# Nanobody mutations against a Jannaschia ASCH domain protein

Target, the ASCH domain protein from Jannaschia: MTSLQEIVDANPEAETFRFGDDAARCDAILALVRSGRKTATCEAARHYGPRGDAWPEVGRRDVALDWDGTPALMVETVAVETRRWSEMDEAFVAAQGEFRDLAHWQKVYRPYFAATGGWSDDMKIMCETFRMVEDYAGKAP

Starting nanobody, numbered sequentially along the chain: EVQLVESGGGLVQAGGSLRLSCVASGIDSISDVMAWYRQPPGNERDWVATIVDDGTYYADSVKGRFTVSRDNAKNTLYLQMNSLEPEDTATYYCWDFDYNIWGQGTLVTVSS

Structure prediction before any mutation:
Amino acid sequence: MTSLQEIVDANPEAETFRFGDDAARCDAILALVRSGRKTATCEAARHYGPRGDAWPEVGRRDVALDWDGTPALMVETVAVETRRWSEMDEAFVAAQGEFRDLAHWQKVYRPYFAATGGWSDDMKIMCETFRMVEDYAGKAP
Amino acid sequence: EVQLVESGGGLVQAGGSLRLSCVASGIDSISDVMAWYRQPPGNERDWVATIVDDGTYYADSVKGRFTVSRDNAKNTLYLQMNSLEPEDTATYYCWDFDYNIWGQGTLVTVSS
């Protein structure tokens, strides 16, 4: 098992993050990435900037952690774009892998955005496409 | 209301086999992503296996002995457990990704 410190030493620009909001969802989303079904993620654009998270850049590699903090995967950003809520489509939602269709995505994301800074039809969303470049075979899939 | 109901647990001798079932009700189809977890007595709930469409993933402790599968026509997830060991004693739970719900659990006891 490769330690987080070894990964950080070899990849000093990498940031760590977790998928999902609890252990079971984290486990399941990691499995979606491992299977190739999940190759995209999104977040409200307002989360990024000098006092927030760094905007994703093509070629950048980051470490997805298991819920307990153990390294699970290395992912590489392949594409980044900004979309308005109204511009989200079935293709991007399918690449996120977590949703049956756009309607399901809207049902999940609208309350999430409303609770985390506000929702509007024209809000900007960071849309990132990525690929898995290393599987550390962490504690969960 | 969506519900998951596990069954098939029981007492089995070490080296034996059991097949667990998880039947979903209140929905037209189970999620593409479902999983089995287990909670040994006095311990935390541990991941056992996940199915993503046709792909299957296993915890190292069960790899080669357990098989997860599903029958979408019956809205049922299965766990075939072979070569059971006393360390496999636990309450087994199924979990559905889309609904984020757990079943009530089914107890498996493996005697030495």
């Amino acid at each position: 098992m490769t330690s987080l410190q070894e990964i950080v030493d070899a990849n000093p620009e990498a940031e760590t993050f977790r998928f999902g909001d609890d252990a079971a969802r984290c486990d399941a989303i990691l499995a979606l990435v491992r299977s190739g079904r999940k190759t995209a993620t999104c977040e409200a654009a307002r989360h990024y900037g000098p006092r927030g998270d760094a905007w994703p850049e093509v070629g950048r590699r980051d470490v997805a952690l298991d819920w307990d903090g153990t390294p699970a995967l290395m992912v590489e950003t392949v594409a980044v774009e900004t979309r308005r809520w109204s511009e989200m489509d079935e293709a991007f939602v399918a690449a996120q892998g977590e949703f049956r269709d756009l309607a399901h995505w809207q049902k999940v994301y609208r309350p999430y955005f409303a609770a985390t800074g506000g929702w509007s039809d024209d809000m900007k969303i960071m849309c990132e496409t990525f690929r898995m470049v290393e599987d550390y075979a962490g504690k969960a899939p | 209301e969506v519900q998951l109901v596990e069954s098939g647990g029981g007492l089995v001798q070490a080296g034996g086999s059991l097949r667990l079932s998880c039947v979903a009700s209140g929905i037209d189809s189970i999620s593409d992503v479902m999983a089995w977890y287990r909670q040994p007595p006095g311990n935390e709930r541990d991941w056992v296996a996940t199915i993503v469409d046709d792909g299957t993933y296993y915890a190292d402790s069960v790899k080669g002995r357990f098989t997860v599968s599903r029958d979408n026509a019956k809205n049922t997830l299965y766990l075939q457990m072979n070569s059971l060991e006393p360390e496999d004693t636990a309450t087994y739970y199924c979990w559905d990704f889309d609904y984020n719900i757990w079943g009530q659990g089914t107890l498996v006891t493996v005697s030495s």

All structures and changes in binding described here are computed predictions, not measurements.

## Asparagine 100 to serine

Asn100, in the binder's CDR3, only grazes target Asp22 and Arg25. With serine, the modelled interaction gets stronger. Ser100 hydrogen-bonds to target Arg25, probably because its shorter side chain positions a polar group better. This variant becomes the parent.

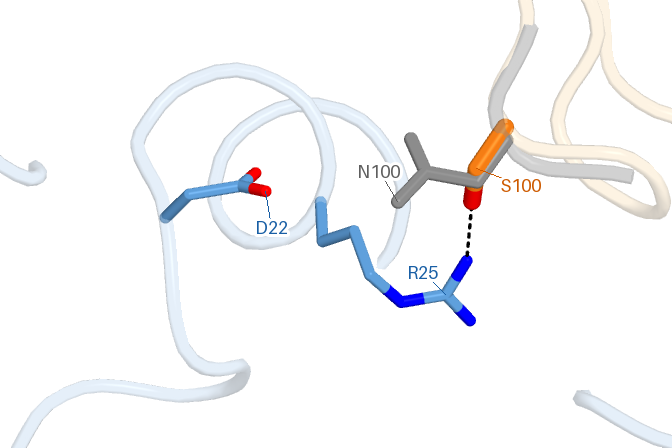
Asparagine 100 to serine, with the old side chain gray, the new one orange, and target Asp22 and Arg25 blue. Dashes in these pictures mark polar contacts in a single prediction; the text counts only contacts that most of the models share.

## Aspartate 98 to phenylalanine

The binder's Asp98, also in CDR3, forms a salt bridge with target Arg100. Phenylalanine lowers predicted affinity, and the parent stays. The ring lies against target Glu98, Phe99, Arg100 and His104, while binder Val52 loses target Ser35. The added packing apparently cannot replace a polar interaction.

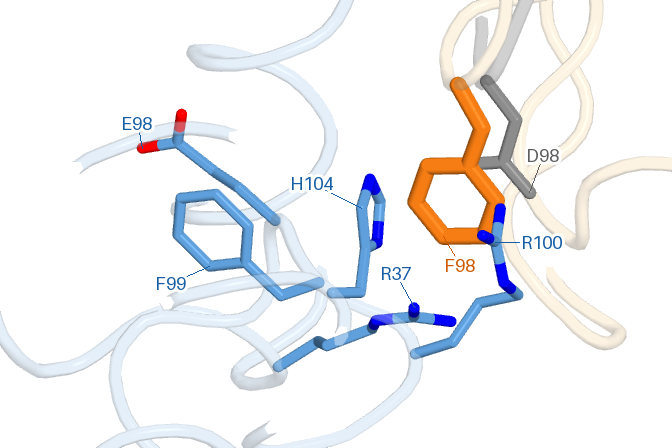
Aspartate 98 to phenylalanine, with target Glu98, Phe99, Arg100 and His104.

## Phenylalanine 97 to leucine

Binder Phe97, in CDR3, rests on target Arg25, Ala28, Ile29, Leu32 and Glu98, and its backbone hydrogen-bonds to Arg25. The leucine variant is expected to be a weaker binder and is dropped. Leu97 reaches only target Arg25 and Ala28 and loses the hydrogen bond, suggesting that it underfills this site.

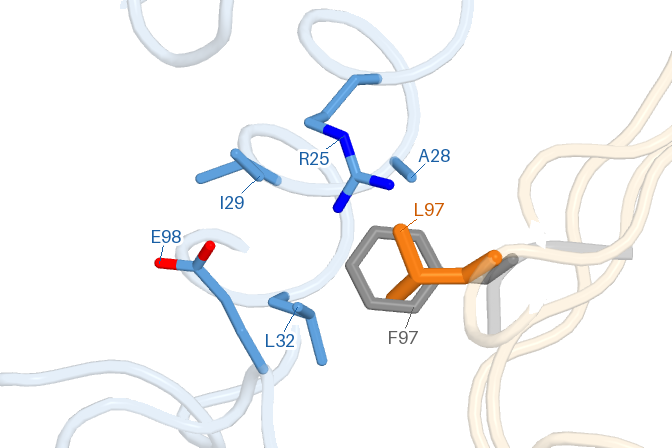
Phenylalanine 97 to leucine, with target Arg25, Ala28, Ile29, Leu32 and Glu98.

## Glycine 55 to tyrosine

Gly55, in the binder's CDR2, makes no lasting contact with the target. Tyrosine brings a predicted gain and is carried forward. It lies against target Ser35, plausibly adding contact surface where glycine offers none.

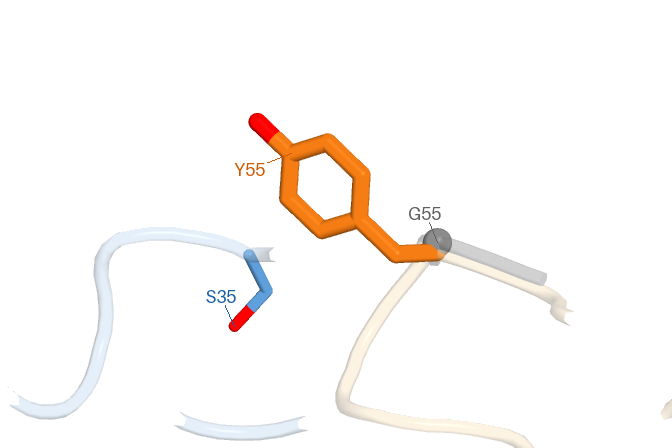
Glycine 55 to tyrosine, with target Ser35.

## Aspartate 98 to phenylalanine, with Tyr55 present

In the new parent, binder Asp98 still pairs with target Arg100. Phenylalanine now causes a large predicted loss and is rejected. The ring meets the same target residues as before, again without the salt bridge. The contacts do not explain why the penalty is greater.

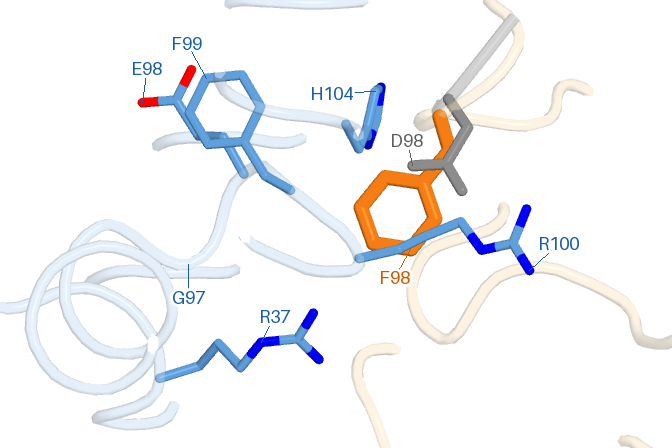
Aspartate 98 to phenylalanine, with target Glu98, Phe99, Arg100 and His104.

## Serine 31 to arginine and valine 52 to glycine

Binder Ser31, in CDR1, brushes target Arg100, and Val52, in CDR2, touches target Ala31 and Ser35. The double variant is much less likely to bind, by the model, and is discarded. Arg31 puts a positive charge near target Arg100, and Gly52 loses the valine's packing; either could be responsible. The binder shifts, gaining salt bridges to target Lys107, Arg100 and Arg37, but its Asp32 leaves target Arg37 and its Val33 leaves target Ala28 and Leu32.

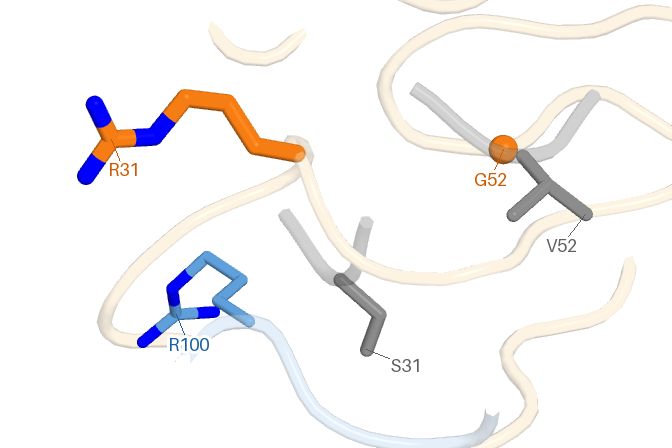
Serine 31 to arginine and valine 52 to glycine, with target Arg100 and the old binder overlaid on the new pose.

## Phenylalanine 97 to asparagine

The parent's Phe97 covers the helical patch around target Ala28, Ile29 and Leu32. With asparagine, predicted affinity falls sharply, so phenylalanine stays. The model cannot place this variant reliably. A small polar amide probably suits the largely nonpolar patch poorly.

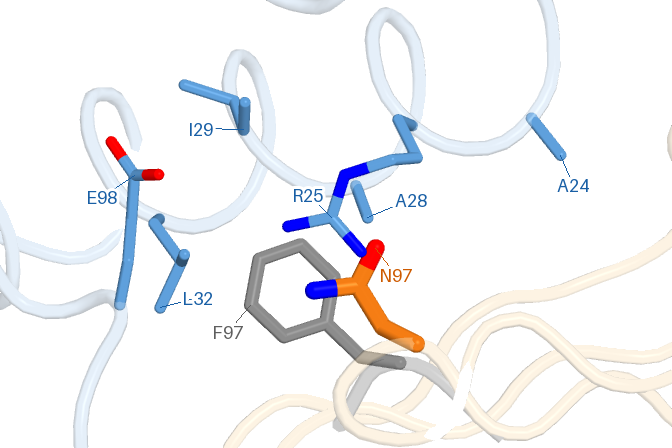
Phenylalanine 97 to asparagine, overlaid on the parent's pose, with target Ala28, Ile29 and Leu32.

## Threonine 50 to methionine

Thr50, in the binder's CDR2, barely reaches target Ala31. Methionine weakens the modelled interaction and is not kept. Met50 contacts target Asp27, Ala28 and Pro141, and binder Tyr57 also gains Pro141. However, binder Val33 loses target Ala28, and Val52 loses target Ala31 and Ser35, so the longer side chain may displace its neighbors.

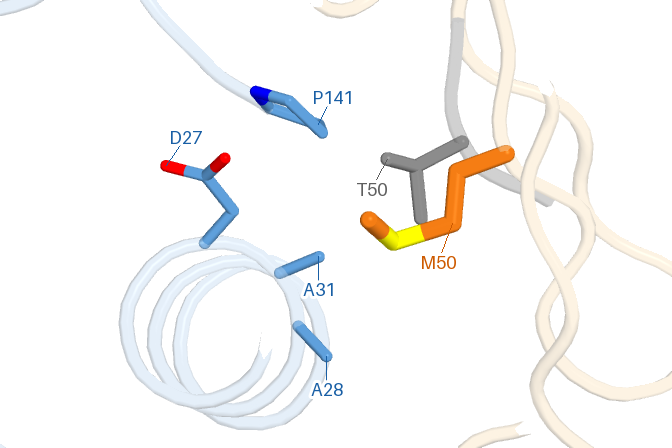
Threonine 50 to methionine, with target Asp27, Ala28, Ala31 and Pro141.

## Phenylalanine 97 to tryptophan

Binder Phe97 packs on the helix carrying target Arg25 and Ile29. The tryptophan variant is expected to be a far weaker binder, and the parent stands. No trustworthy pose emerges. The larger ring may not fit, which would make size as important as aromatic character.

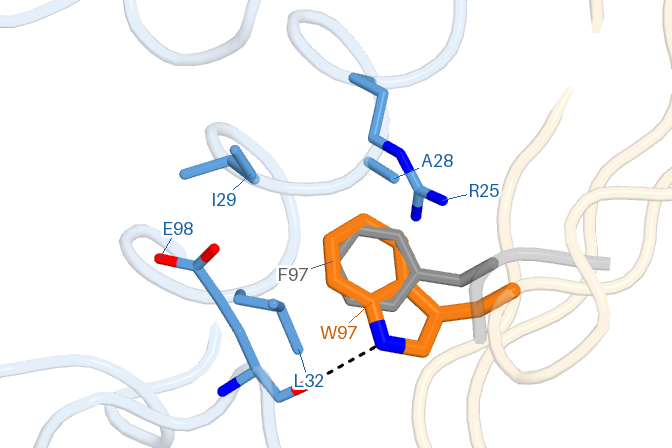
Phenylalanine 97 to tryptophan, with target Arg25, Ala28, Ile29, Leu32 and Glu98.

## Aspartate 98 to glycine

Binder Asp98 supplies the charge pair with target Arg100. Glycine produces a large predicted loss and is set aside. Gly98 has no stable target contact. Since removing the side chain is also costly, phenylalanine's bulk is unlikely to be the whole explanation for the earlier losses, and the carboxylate itself seems valuable.

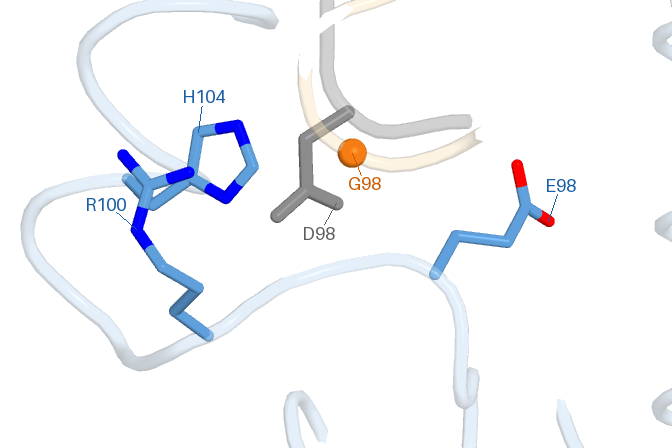
Aspartate 98 to glycine, with target Glu98, Arg100 and His104.

## Serine 31 to arginine and phenylalanine 97 to threonine

Binder Ser31 skims target Arg100, while Phe97 covers the nonpolar helical patch. Predicted affinity is much lower for this pair, and neither mutation is kept. The pose is too uncertain to assign contacts. Losing the ring could suffice, given the other variants at 97, but Arg31 may contribute.

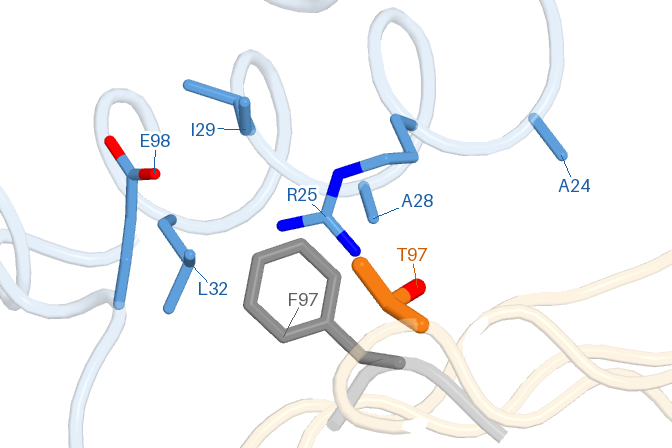
Phenylalanine 97 to threonine in the double variant, overlaid on the parent's pose, with target Ala28, Ile29 and Leu32.

## Aspartate 32 to asparagine and valine 33 to leucine

In CDR1, binder Asp32 packs and forms a salt bridge with target Arg37, and Val33 touches target Ala28 and Leu32. This variant is expected to be a stronger binder and becomes the parent.

The pose shifts. Asn32 moves against target Phe99 and Arg100, while Leu33 keeps the valine's partners. Binder Ile30 gains a backbone hydrogen bond to target Arg100, Val52 trades target Ala31 for Leu32, and Tyr55 meets target Arg37. Framework Tyr37 loses target Ala24 and Asp27. Removing the charge may free CDR1, and leucine may fill its site better, but their contributions cannot be separated.

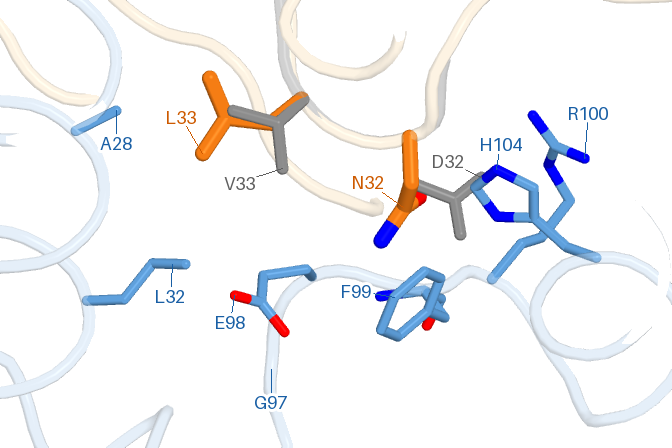
Aspartate 32 to asparagine and valine 33 to leucine, with target Ala28, Leu32, Phe99 and Arg100 and the old binder overlaid on the new pose.

## Tyrosine 57 to serine

Tyr57, in the binder's CDR2, leans on target Ser35. Serine makes binding less likely, by the model, and tyrosine is retained. Ser57 loses steady contact and the binder shifts. Its Tyr55 takes over target Ser35 and its Tyr37 regains target Ala24 and Asp27, but its Ile30 and Asn32 leave the target's Phe99–Arg100 loop. The ring may help hold the parent's orientation.

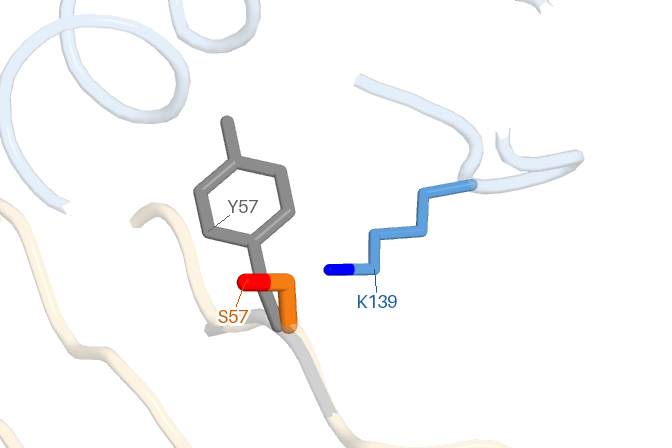
Tyrosine 57 to serine, with target Lys139 and the old binder overlaid on the new pose.

## Aspartate 98 to phenylalanine, with Asn32 and Leu33 present

Binder Asp98 now hydrogen-bonds to target His104 and, through its backbone, to target Arg25. With phenylalanine, the modelled interaction gets much weaker, so the parent is unchanged. The ring packs as before, without either hydrogen bond, and a shift breaks the contacts of binder Ile30 and Asn32. Aspartate's polar interactions seem important in both poses.

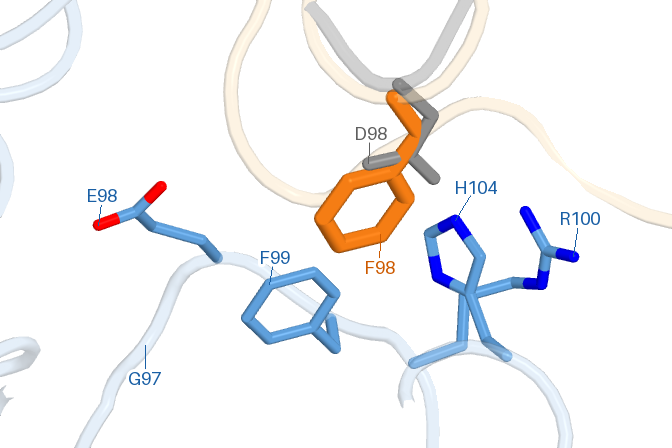
Aspartate 98 to phenylalanine, with target Glu98, Phe99, Arg100 and His104 and the old binder overlaid on the new pose.

## Tyrosine 55 to isoleucine

Binder Tyr55 now rests on target Arg37. Isoleucine leaves predicted affinity about the same, and the parent keeps tyrosine. Ile55 only grazes the arginine, suggesting that close aromatic packing here is dispensable in this pose.

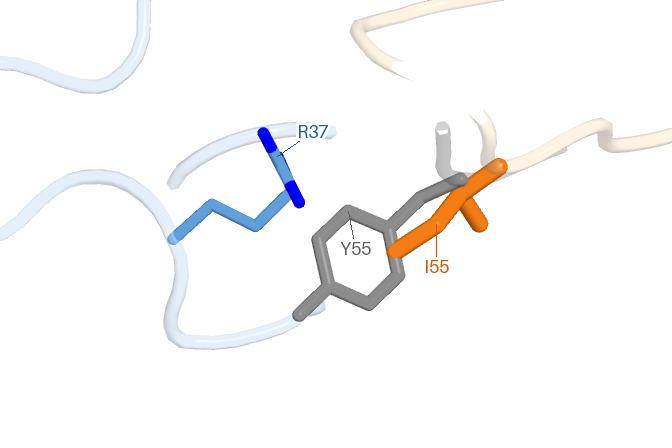
Tyrosine 55 to isoleucine, with target Arg37.

## Asparagine 32 to proline

Binder Asn32 sits against target Phe99 and Arg100. Proline gives a predicted loss and is not adopted. In a shifted pose, Pro32 packs on target Arg37, and binder Tyr37 returns to target Ala24 and Asp27. Binder Ile30 loses its hydrogen bond, Val52 leaves target Leu32, and Tyr55 leaves target Arg37. Proline's rigid backbone may disfavor the parent's CDR1 arrangement.

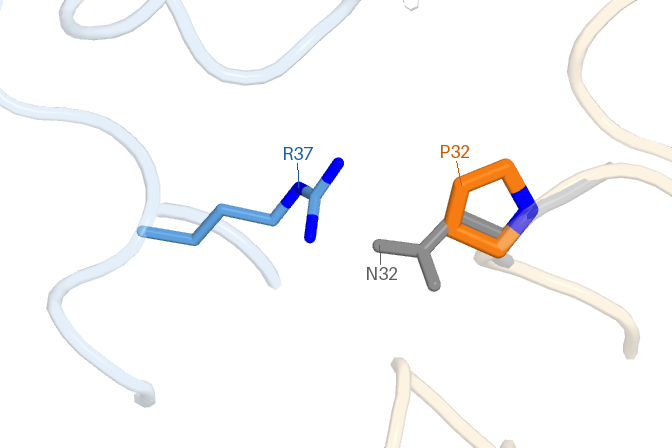
Asparagine 32 to proline, with target Arg37 and the old binder overlaid on the new pose.

## Asparagine 32 to proline and phenylalanine 97 to leucine

Binder Asn32 touches target Phe99 and Arg100, and Phe97 touches target Arg25, Ala28, Ile29 and Glu98. Together the mutations lower predicted affinity, and the parent remains. The pose shifts, with Pro32 again on target Arg37. Leu97 keeps the backbone bond to target Arg25 but packs only on target Leu32, while binder Ile30 and Asp98 lose their backbone bonds. Each mutation is also unfavorable alone, so both may contribute.

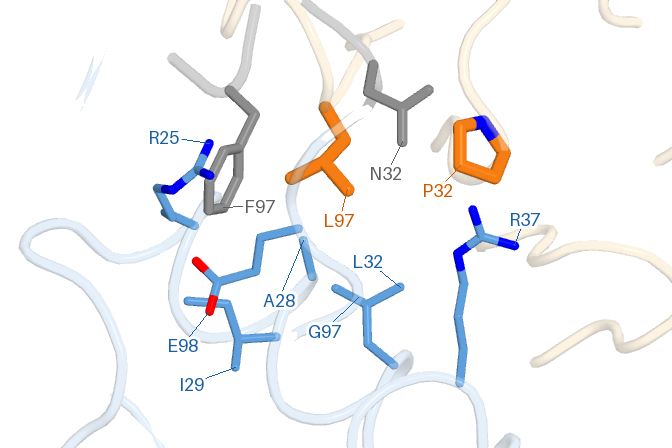
Asparagine 32 to proline and phenylalanine 97 to leucine, with target Arg25, Ala28, Ile29, Leu32 and Arg37.

## The final design and what the target favors

The best design carries asparagine 100 to serine, glycine 55 to tyrosine, aspartate 32 to asparagine and valine 33 to leucine. It is expected to be a far stronger binder than the starting nanobody, and its interface is modelled with confidence.

Final sequence: EVQLVESGGGLVQAGGSLRLSCVASGIDSISNLMAWYRQPPGNERDWVATIVDDYTYYADSVKGRFTVSRDNAKNTLYLQMNSLEPEDTATYYCWDFDYSIWGQGTLVTVSS

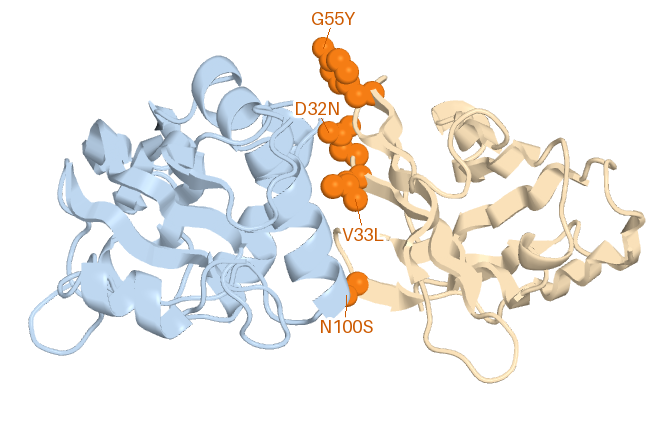
The final complex, with the target pale blue, the binder pale orange and the side chains that differ from the start as orange spheres.

The predictions favor nonpolar cover for the target helix from Ala24 to Leu32, supplied by binder Leu33, Val52, Trp95, Phe97 and Trp102. Of these, position 97 is the most thoroughly tested, and phenylalanine is preferred to every smaller, larger or polar replacement tried.

Around this core, the model favors polar partners: binder Asp98 for target His104 and Arg25, and a small Ser100 for target Asp22 and Arg25. Binder Asp28 and Asp53 form salt bridges with target Lys107 and Arg37, though neither is tested by mutation. In CDR1, Asn32 with Leu33 is favored, in a pose that reaches target Phe99 and Arg100. In CDR2, tyrosine is preferred to serine at 57, while 55 accepts tyrosine or isoleucine.

The predictions argue against phenylalanine or glycine at binder position 98, proline at 32 and methionine at 50. Arginine at 31, near target Arg100, is suspect but appears only alongside other mutations. New contacts tend not to help when they come at the cost of established ones.